Designing a minibinder against a pyridoxamine 5'-phosphate oxidase family protein

The target was a pyridoxamine 5'-phosphate oxidase family protein from Aestuariimicrobium.

Target sequence: MDNGHFSTIDPDECRTLLRQAGVGRLAWAVEGRVHLLPVTCTSDGETIWYRTSPGSPLAGAVGEVVFEIDDLDDETRTGWSVVARGVMADSGRTSTPAPEPWAPGERELGRAIRITEVSGRSVAPGTERDVDVYA

Starting minibinder: MNKYEKLFEGLLEAVDEALEEEDVKKTRAILRVIYYVFREYGDELSDDFVEKLREEYARAYRREFALRKAQQ

In silico complex, binder last:
């Protein structure tokens, strides 16, 4: 396999991919420690909603956060990723269409991430000549 | 346009048709054909064609994801 070719994904397409994903990874920092956990979610491309339990580390996500979705195929070295940066919204109760969680247990807390920026990258197969791209 | 570039144009048209039909399985199959044919014959393509092919392939891959998720 040769080096991949990276390209950027238009922000509107990034928002479309977020709307369809249903699951991603949430990252946040508390006192210099970075946390990263998978979450089931819904999104309208401007806000991401998820549910968690009060005892989960996810309940501790505050402030600025990063949310990531992807679809990667190791066999063909093909895929894409979208990163959404955002801010955890106020903890007040709102009508949010939180998805049914994948993990067992009760998920009583609804959370919202207000997206402030999105970016996306695709990778596609390269040729053997592309090996010098990163030298 | 050389014969290999014509081959890839045909495969790109086929994947676009599969996407319009909303046929996720067929779309994935054609994308894999494109990958393996590219491994064998990618060096026969002009640099401009390779750039176009990569962009179209990557876009089709993203569209397949959106289709697959919408059908779940």
């Amino acid at each position: 396999m040769d080096n991949g070719h990276f390209s950027t994904i238009d922000p509107d397409e990034c928002r479309t991919l977020l709307r369809q994903a249903g699951v991603g990874r949430l990252a946040w920092a508390v006192e210099g420690r970075v946390h990263l956990l998978p979450v089931t979610c819904t999104s309208d491309g401007e806000t991401i909603w998820y549910r968690t339990s009060p005892g989960s580390p996810l309940a501790g996500a505050v402030g600025e956060v990063v949310f990531e979705i992807d679809d990667l195929d190791d066999e063909t070295r093909t895929g894409w990723s979208v990163v959404a940066r955002g801010v955890m919204a106020d903890s007040g109760r709102t009508s949010t269409p939180a998805p049914e969680p994948w993990a067992p247990g009760e998920r009583e807390l609804g959370r919202a991430i207000r997206i402030t920026e999105v970016s996306g990258r695709s990778v596609a197969p390269g040729t053997e000549r592309d090996v010098d791209v990163y030298a | 346009m050389n014969k290999y570039e014509k081959l890839f144009e045909g495969l790109l048209e086929a994947v676009d048709e599969a996407l319009e039909e909303e046929d996720v399985k067929k779309t994935r199959a054609i994308l894999r054909v494109i990958y393996y044919v590219f491994r064998e014959y990618g060096d026969e393509l002009s640099d401009d064609f390779v750039e176009k092919l990569r962009e179209e392939y990557a876009r089709a891959y993203r569209r397949e994801f959106a289709l697959r998720k919408a059908q779940q």

All structures and changes in binding described here came from computational prediction rather than measurement.

1. The first candidate, Y35R/E51Y, was expected to be a weaker binder than the starting design, which remained the incumbent. Y35, on the binder's second helix, had rested against target T76 and P125, while E51, on the third, had no steady partner. The candidate could not be placed on the target with confidence. Trading an aromatic ring for a flexible, charged chain may have spoiled that packing, though neither edit was tested alone.

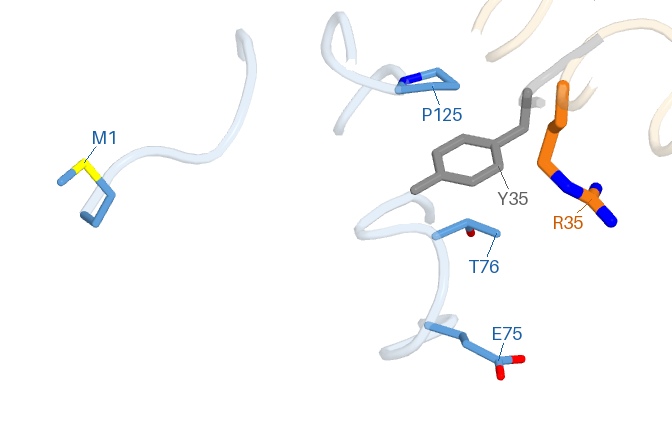
Y35R near target E75, T76 and P125, with the old side chain gray, the new one orange and target residues blue. Each close-up shows one of several predicted models, with close polar atoms joined by dashes; the text goes by what most predictions agree on, which may be fewer bonds.

2. F38S/R54L/Y57F was predicted to be neutral and was not kept. On the second helix, serine gave up F38's packing across target P125, G126 and T127. On the third, leucine still touched target H5 but lost R54's salt bridge to D130, and phenylalanine lay against target T76 and T78 without Y57's hydrogen bond to T78. New hydrogen bonds, from binder R39 to the target G126 backbone and binder Y61 to target D71, may have compensated.

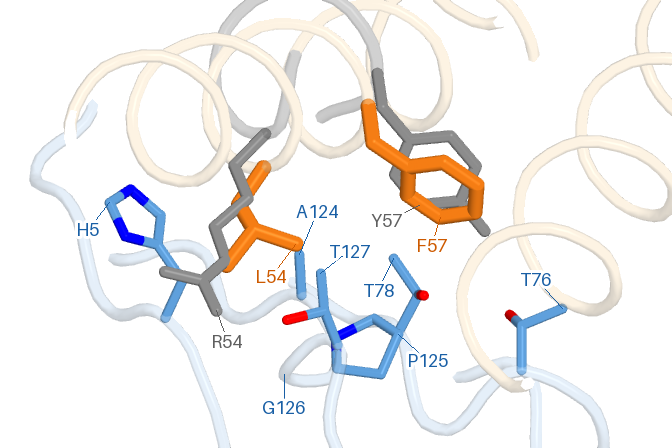
R54L and Y57F with target H5, T76, T78, A124 and P125.

3. V50I, on the third helix, was predicted to be tolerated, with no gain, so the incumbent stood. Valine had made no lasting contact, and the slightly larger isoleucine only grazed target T127.

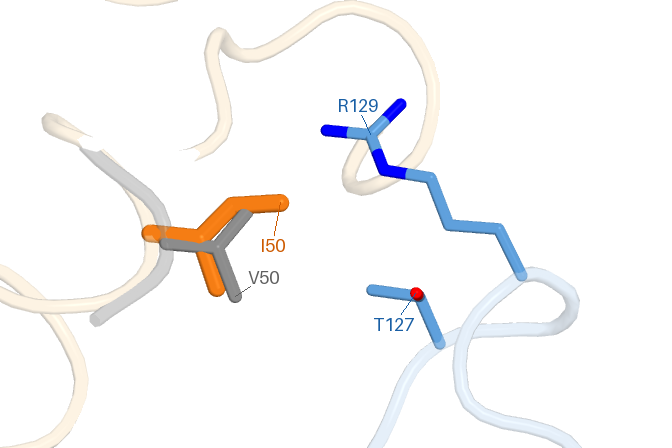
V50I beside target T127 and R129.

4. Y36F/R62G/E64D was predicted to be severely damaging and was dropped. Binder Y36 had hydrogen-bonded to target E75, which phenylalanine cannot do. R62, on the third helix, had lain against target I9 and W80, formed a salt bridge with E13 and hydrogen-bonded to S122. Glycine removes that side chain and tends to destabilize helices, while E64D kept a negative charge at a position near target D71. No reliable complex emerged to separate these effects.

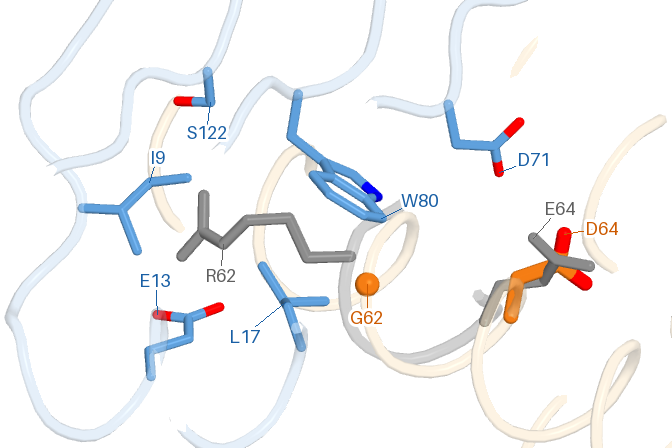
R62G and E64D with target I9, E13, D71, W80 and S122.

5. R54L/R62A/A66M was predicted to weaken binding and was also set aside, with no dependable binding mode. Binder A66 had only brushed target Q20, and R54L had already appeared in a neutral combination. Suspicion therefore fell mainly on R62A, since alanine cannot replace arginine's packing or polar bonds, although the methionine may also have mattered.

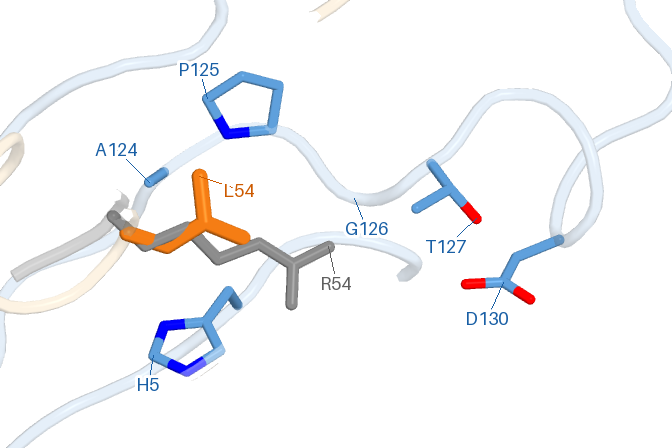
R54L with target H5, A124, P125 and D130.

6. G42A/R54Q was predicted to be beneficial and became the incumbent. Binder Q54 kept the hydrogen bond to the target P125 backbone and, in place of arginine's salt bridge, hydrogen-bonded to D130 and H5. Binder A42 lightly touched target T127 and R129, and binder D47 settled against R129. Glutamine's amide plausibly suited this polar patch, and alanine may have steadied the second helix, but the credit could not be divided.

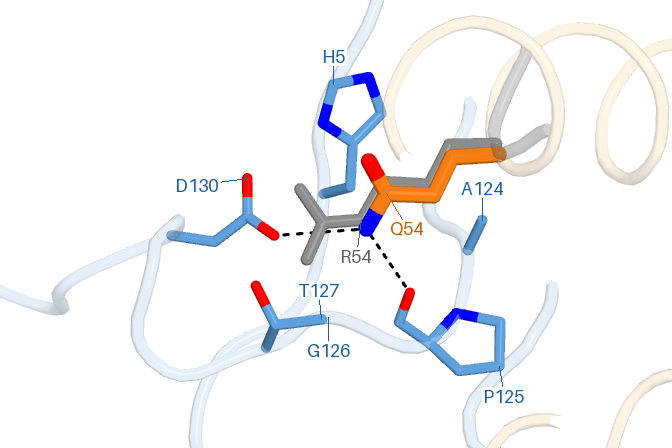
R54Q with target H5, A124, P125 and D130.

7. The single edit R62H was predicted to be neutral, and arginine was retained. Histidine preserved the packing against target I9, E13 and W80 and hydrogen-bonded to both E13 and S122. The salt bridge thus seemed dispensable, provided the side chain could still fill the site and reach its polar partners.

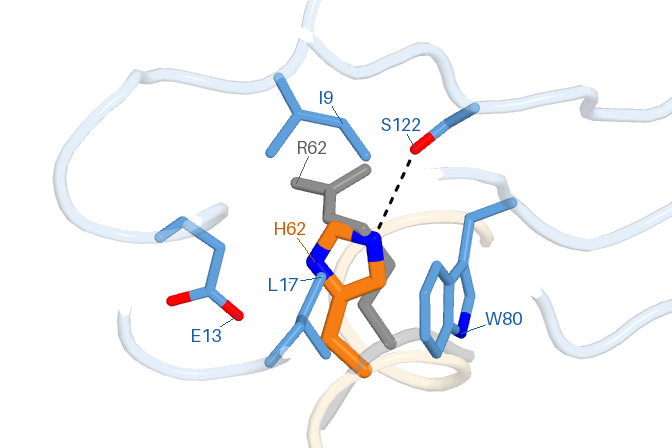
R62H with target I9, E13, W80 and S122.

8. With F65W, the candidate was expected to be a stronger binder, and it took over as the incumbent. Toward the end of the third helix, F65 had packed against target L17, A21, D71 and W80. Tryptophan kept these contacts and added Q20, suggesting that the larger ring covered this partly hydrophobic surface better. Nearby, binder Y61 gained a hydrogen bond to target D71, while binder R68 lost its salt bridge to that residue and binder E64 no longer sat close to its like charge.

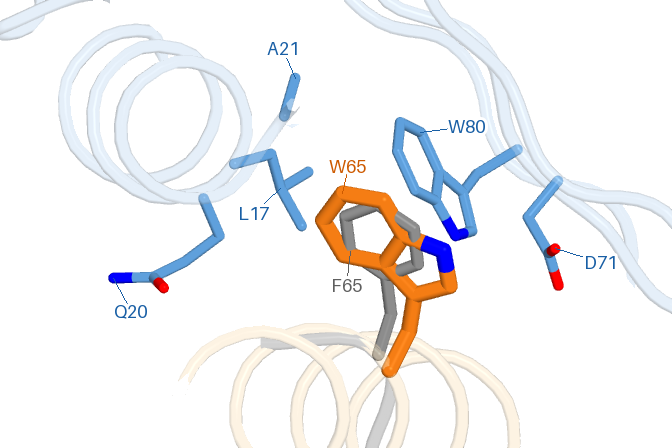
F65W with target L17, Q20, A21, D71 and W80.

9. R62L was predicted to be deleterious and was not adopted. Leucine still packed against target I9, E13, L17 and W80, but the salt bridge to E13 and the hydrogen bond to S122 disappeared. Binder R63 paired with E13 instead, apparently without making up the loss. Taken with the histidine result, this suggested that position 62 needed polar bonding as well as bulk.

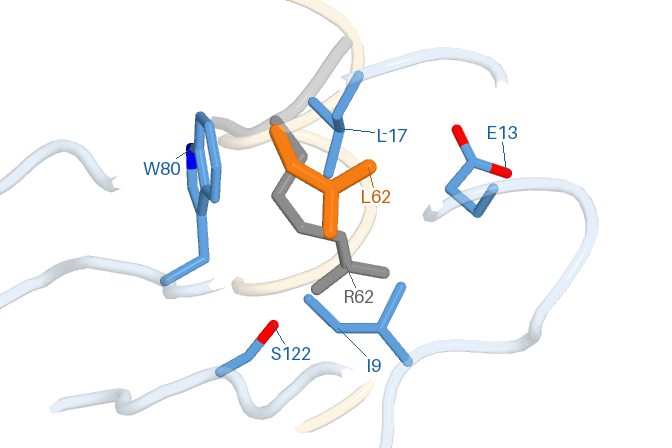
R62L with target I9, E13, L17, W80 and S122.

10. Y35R/V50I/R62L was predicted to weaken binding greatly, leaving the incumbent in place. Its position on the target was uncertain. V50I had been neutral alone and R62L plainly unfavorable, so the larger drop pointed to Y35R as an added burden. In the incumbent, that tyrosine both packed against target T76 and P125 and hydrogen-bonded to the E75 backbone.

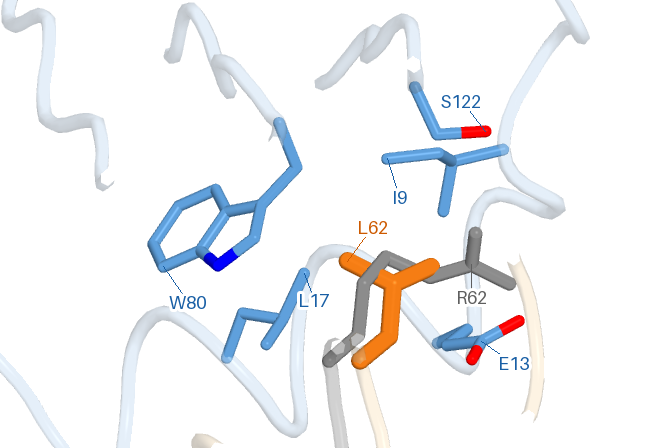
R62L shown against target I9, E13, L17, W80 and S122.

11. D23N/Y57M was expected to be a much weaker binder and was discarded. Binder position 23 lay in a loop and had no steady target contact in either form. Y57 had hydrogen-bonded to target T78 and packed against T78, A124 and P125, whereas methionine held only P125. Binder Y35 and Y36 also lost their hydrogen bonds to target E75. Removing the ring at 57 was the likelier cause, perhaps because it supported the neighboring helix's fit as well.

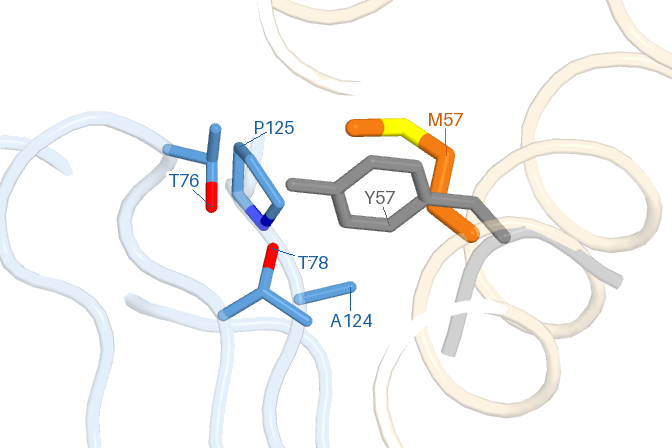
Y57M with target T76, T78, A124 and P125.

12. For Y57M/R62K/K69Y, the prediction was strongly deleterious, and the incumbent stayed. No convincing complex was obtained. Losing the ring at binder position 57 could again have been responsible. Lysine at 62 kept the charge but lacked arginine's broad hydrogen-bonding group, and tyrosine replaced a lysine that had leaned on target Q20, so these edits could not be excused either.

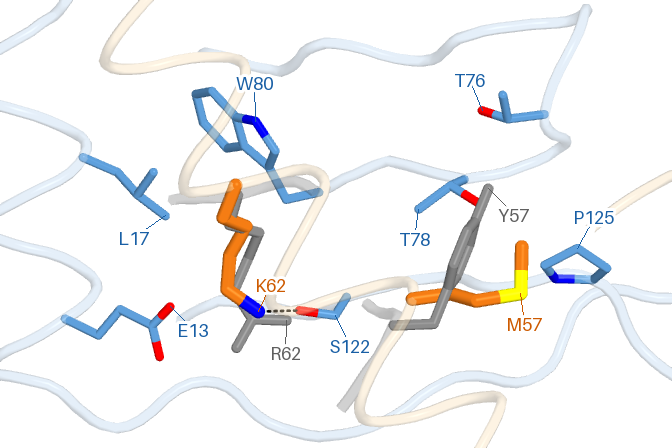
R62K and Y57M with target E13, T78, W80, S122 and P125.

13. R32I/Y36F/R62K was predicted to be highly damaging and was not carried forward. On the binder's second helix, R32 had formed a salt bridge with target E75, and Y36 had hydrogen-bonded to the same carboxylate. Isoleucine and phenylalanine can do neither, which probably left this acidic loop poorly matched. The modelled placement was unreliable, however, and the share due to R62K remained unknown.

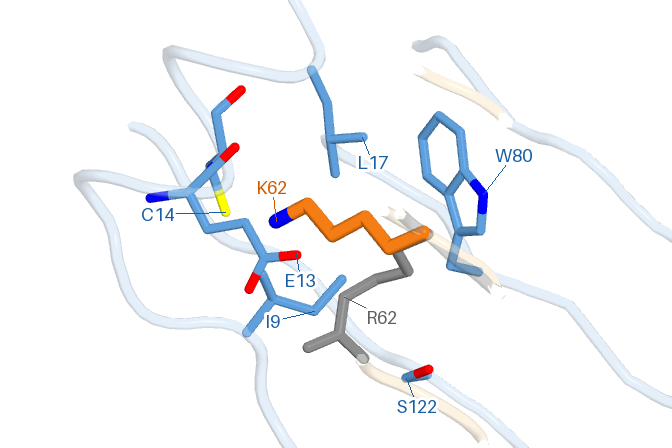
R62K, with the candidate overlaid on the incumbent's pose, near target I9, E13, W80 and S122.

14. E55I/R59V/Y61F, all on the third helix, was predicted to strengthen binding and became the incumbent. Binder F61 lost tyrosine's hydrogen bond to target D71 but packed against D71, D73, T78, G79 and W80. Binder R28 gained a salt bridge to D71, perhaps replacing the hydroxyl as its partner, and binder Y35 hydrogen-bonded to target D2. Neither I55 nor V59 made steady contact, although E55 had hydrogen-bonded to target H5 and R59 had skimmed E13.

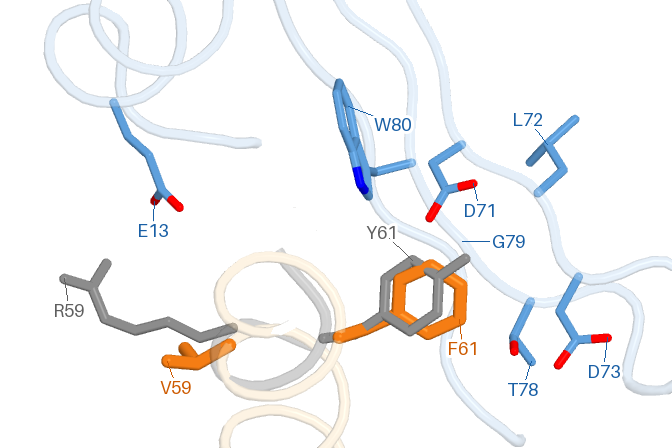
Y61F and R59V with target E13, D71, D73, T78, G79 and W80.

15. E51H/F61N/K69Q was expected to be a weaker binder and was not retained. Asparagine at 61 hydrogen-bonded to target T78 but abandoned the ring's broad packing, and binder Y57 lost its own bond to T78. Binder Q69 gave up lysine's hold on target A21, while binder H51 scarcely reached target H5. The lost aromatic surface seemed the main cost, though it was not isolated.

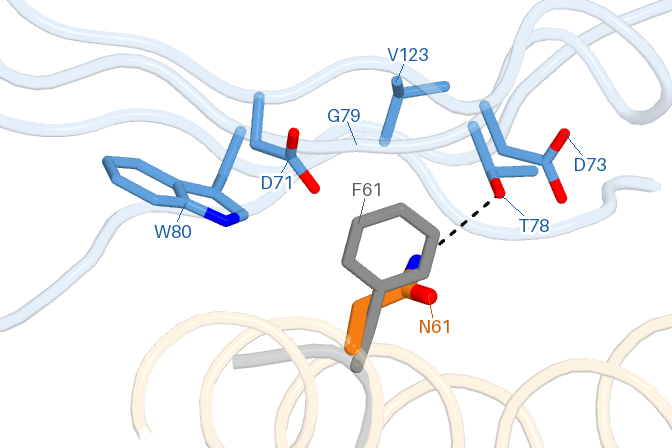
F61N with target D71, D73, T78, G79 and W80.

16. The reversion I55E was predicted to be deleterious, so isoleucine stayed, and it appeared to account for at least part of the gain in candidate 14. Neither side chain touched the target steadily in this comparison, so direct contacts did not explain the result. The effect may have been indirect, since the bonds from binder R28 to target D71 and binder Y35 to target D2 both vanished.

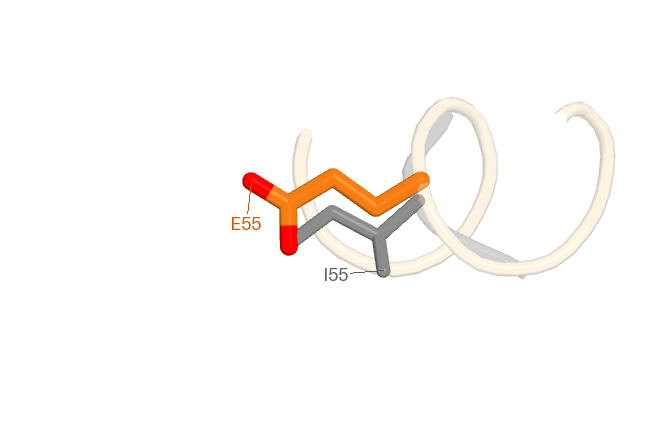
I55E, with no target residue close enough to be drawn.

17. R32Q/Y57W/R68Q was predicted to weaken binding sharply, and the incumbent was kept. Binder R32 had formed salt bridges with target D73 and E75, and binder R68 with D71, so the glutamines withdrew positive charge from an acidic surface. Tryptophan may also have fitted poorly where Y57 met target T78, A124 and P125. Without a trustworthy complex, both explanations stayed open.

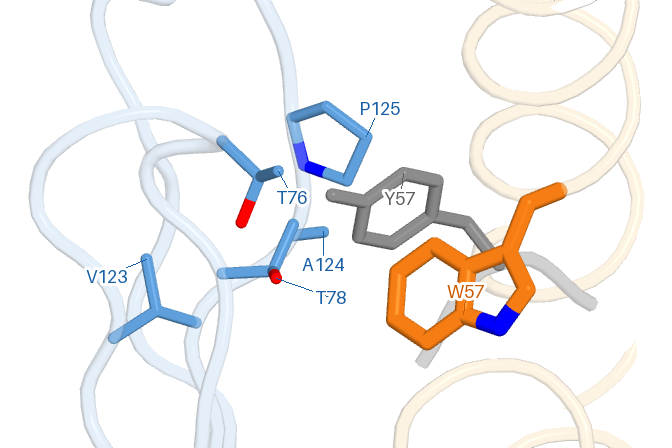
Y57W with target T76, T78, A124 and P125.

The best design overall was candidate 14, which carried G42A/R54Q/E55I/R59V/Y61F/F65W. It had a confidently modelled interface and was expected to be a far stronger binder than the starting design.

Final sequence: MNKYEKLFEGLLEAVDEALEEEDVKKTRAILRVIYYVFREYADELSDDFVEKLQIEYAVAFRREWALRKAQQ

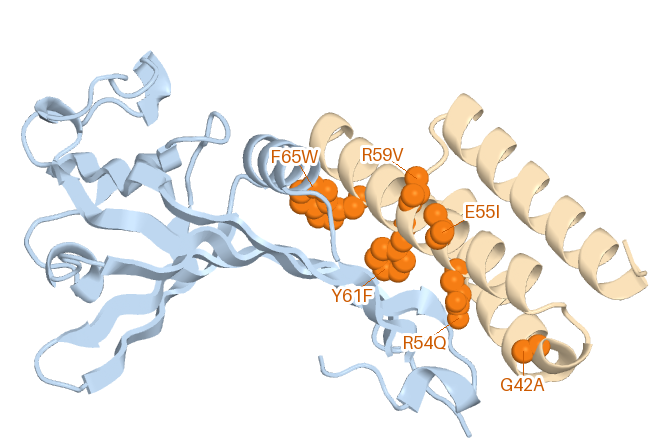
The final complex, with the target pale blue, the binder pale orange and side chains that differ from the start as orange spheres.

The predictions favored a row of aromatic rings along the binder's third helix: tyrosine at 57 against target T78, A124 and P125, phenylalanine at 61 over G79 and W80, and tryptophan at 65 against L17, Q20, A21 and W80. Binder position 62 called for a side chain that could both pack and hydrogen-bond to target E13 and S122, with arginine and histidine serving about equally. Glutamine at 54, introduced with alanine at 42, suited target H5, P125 and D130. Isoleucine was preferred to glutamate at 55 despite making no steady contact.

Around this core, the favored design met the target's acidic D71, D73 and E75 with binder R28, R32, R68 and the hydroxyl of Y36, and laid binder Y35 against target T76 and P125. The clearest change to avoid was a purely hydrophobic leucine at 62. On less direct evidence from combined edits, the predictions also argued against glycine or alanine there, nonaromatic side chains at 35, 57 or 61, tryptophan at 57, and stripping the charges and hydrogen-bond donors that faced the acidic patch.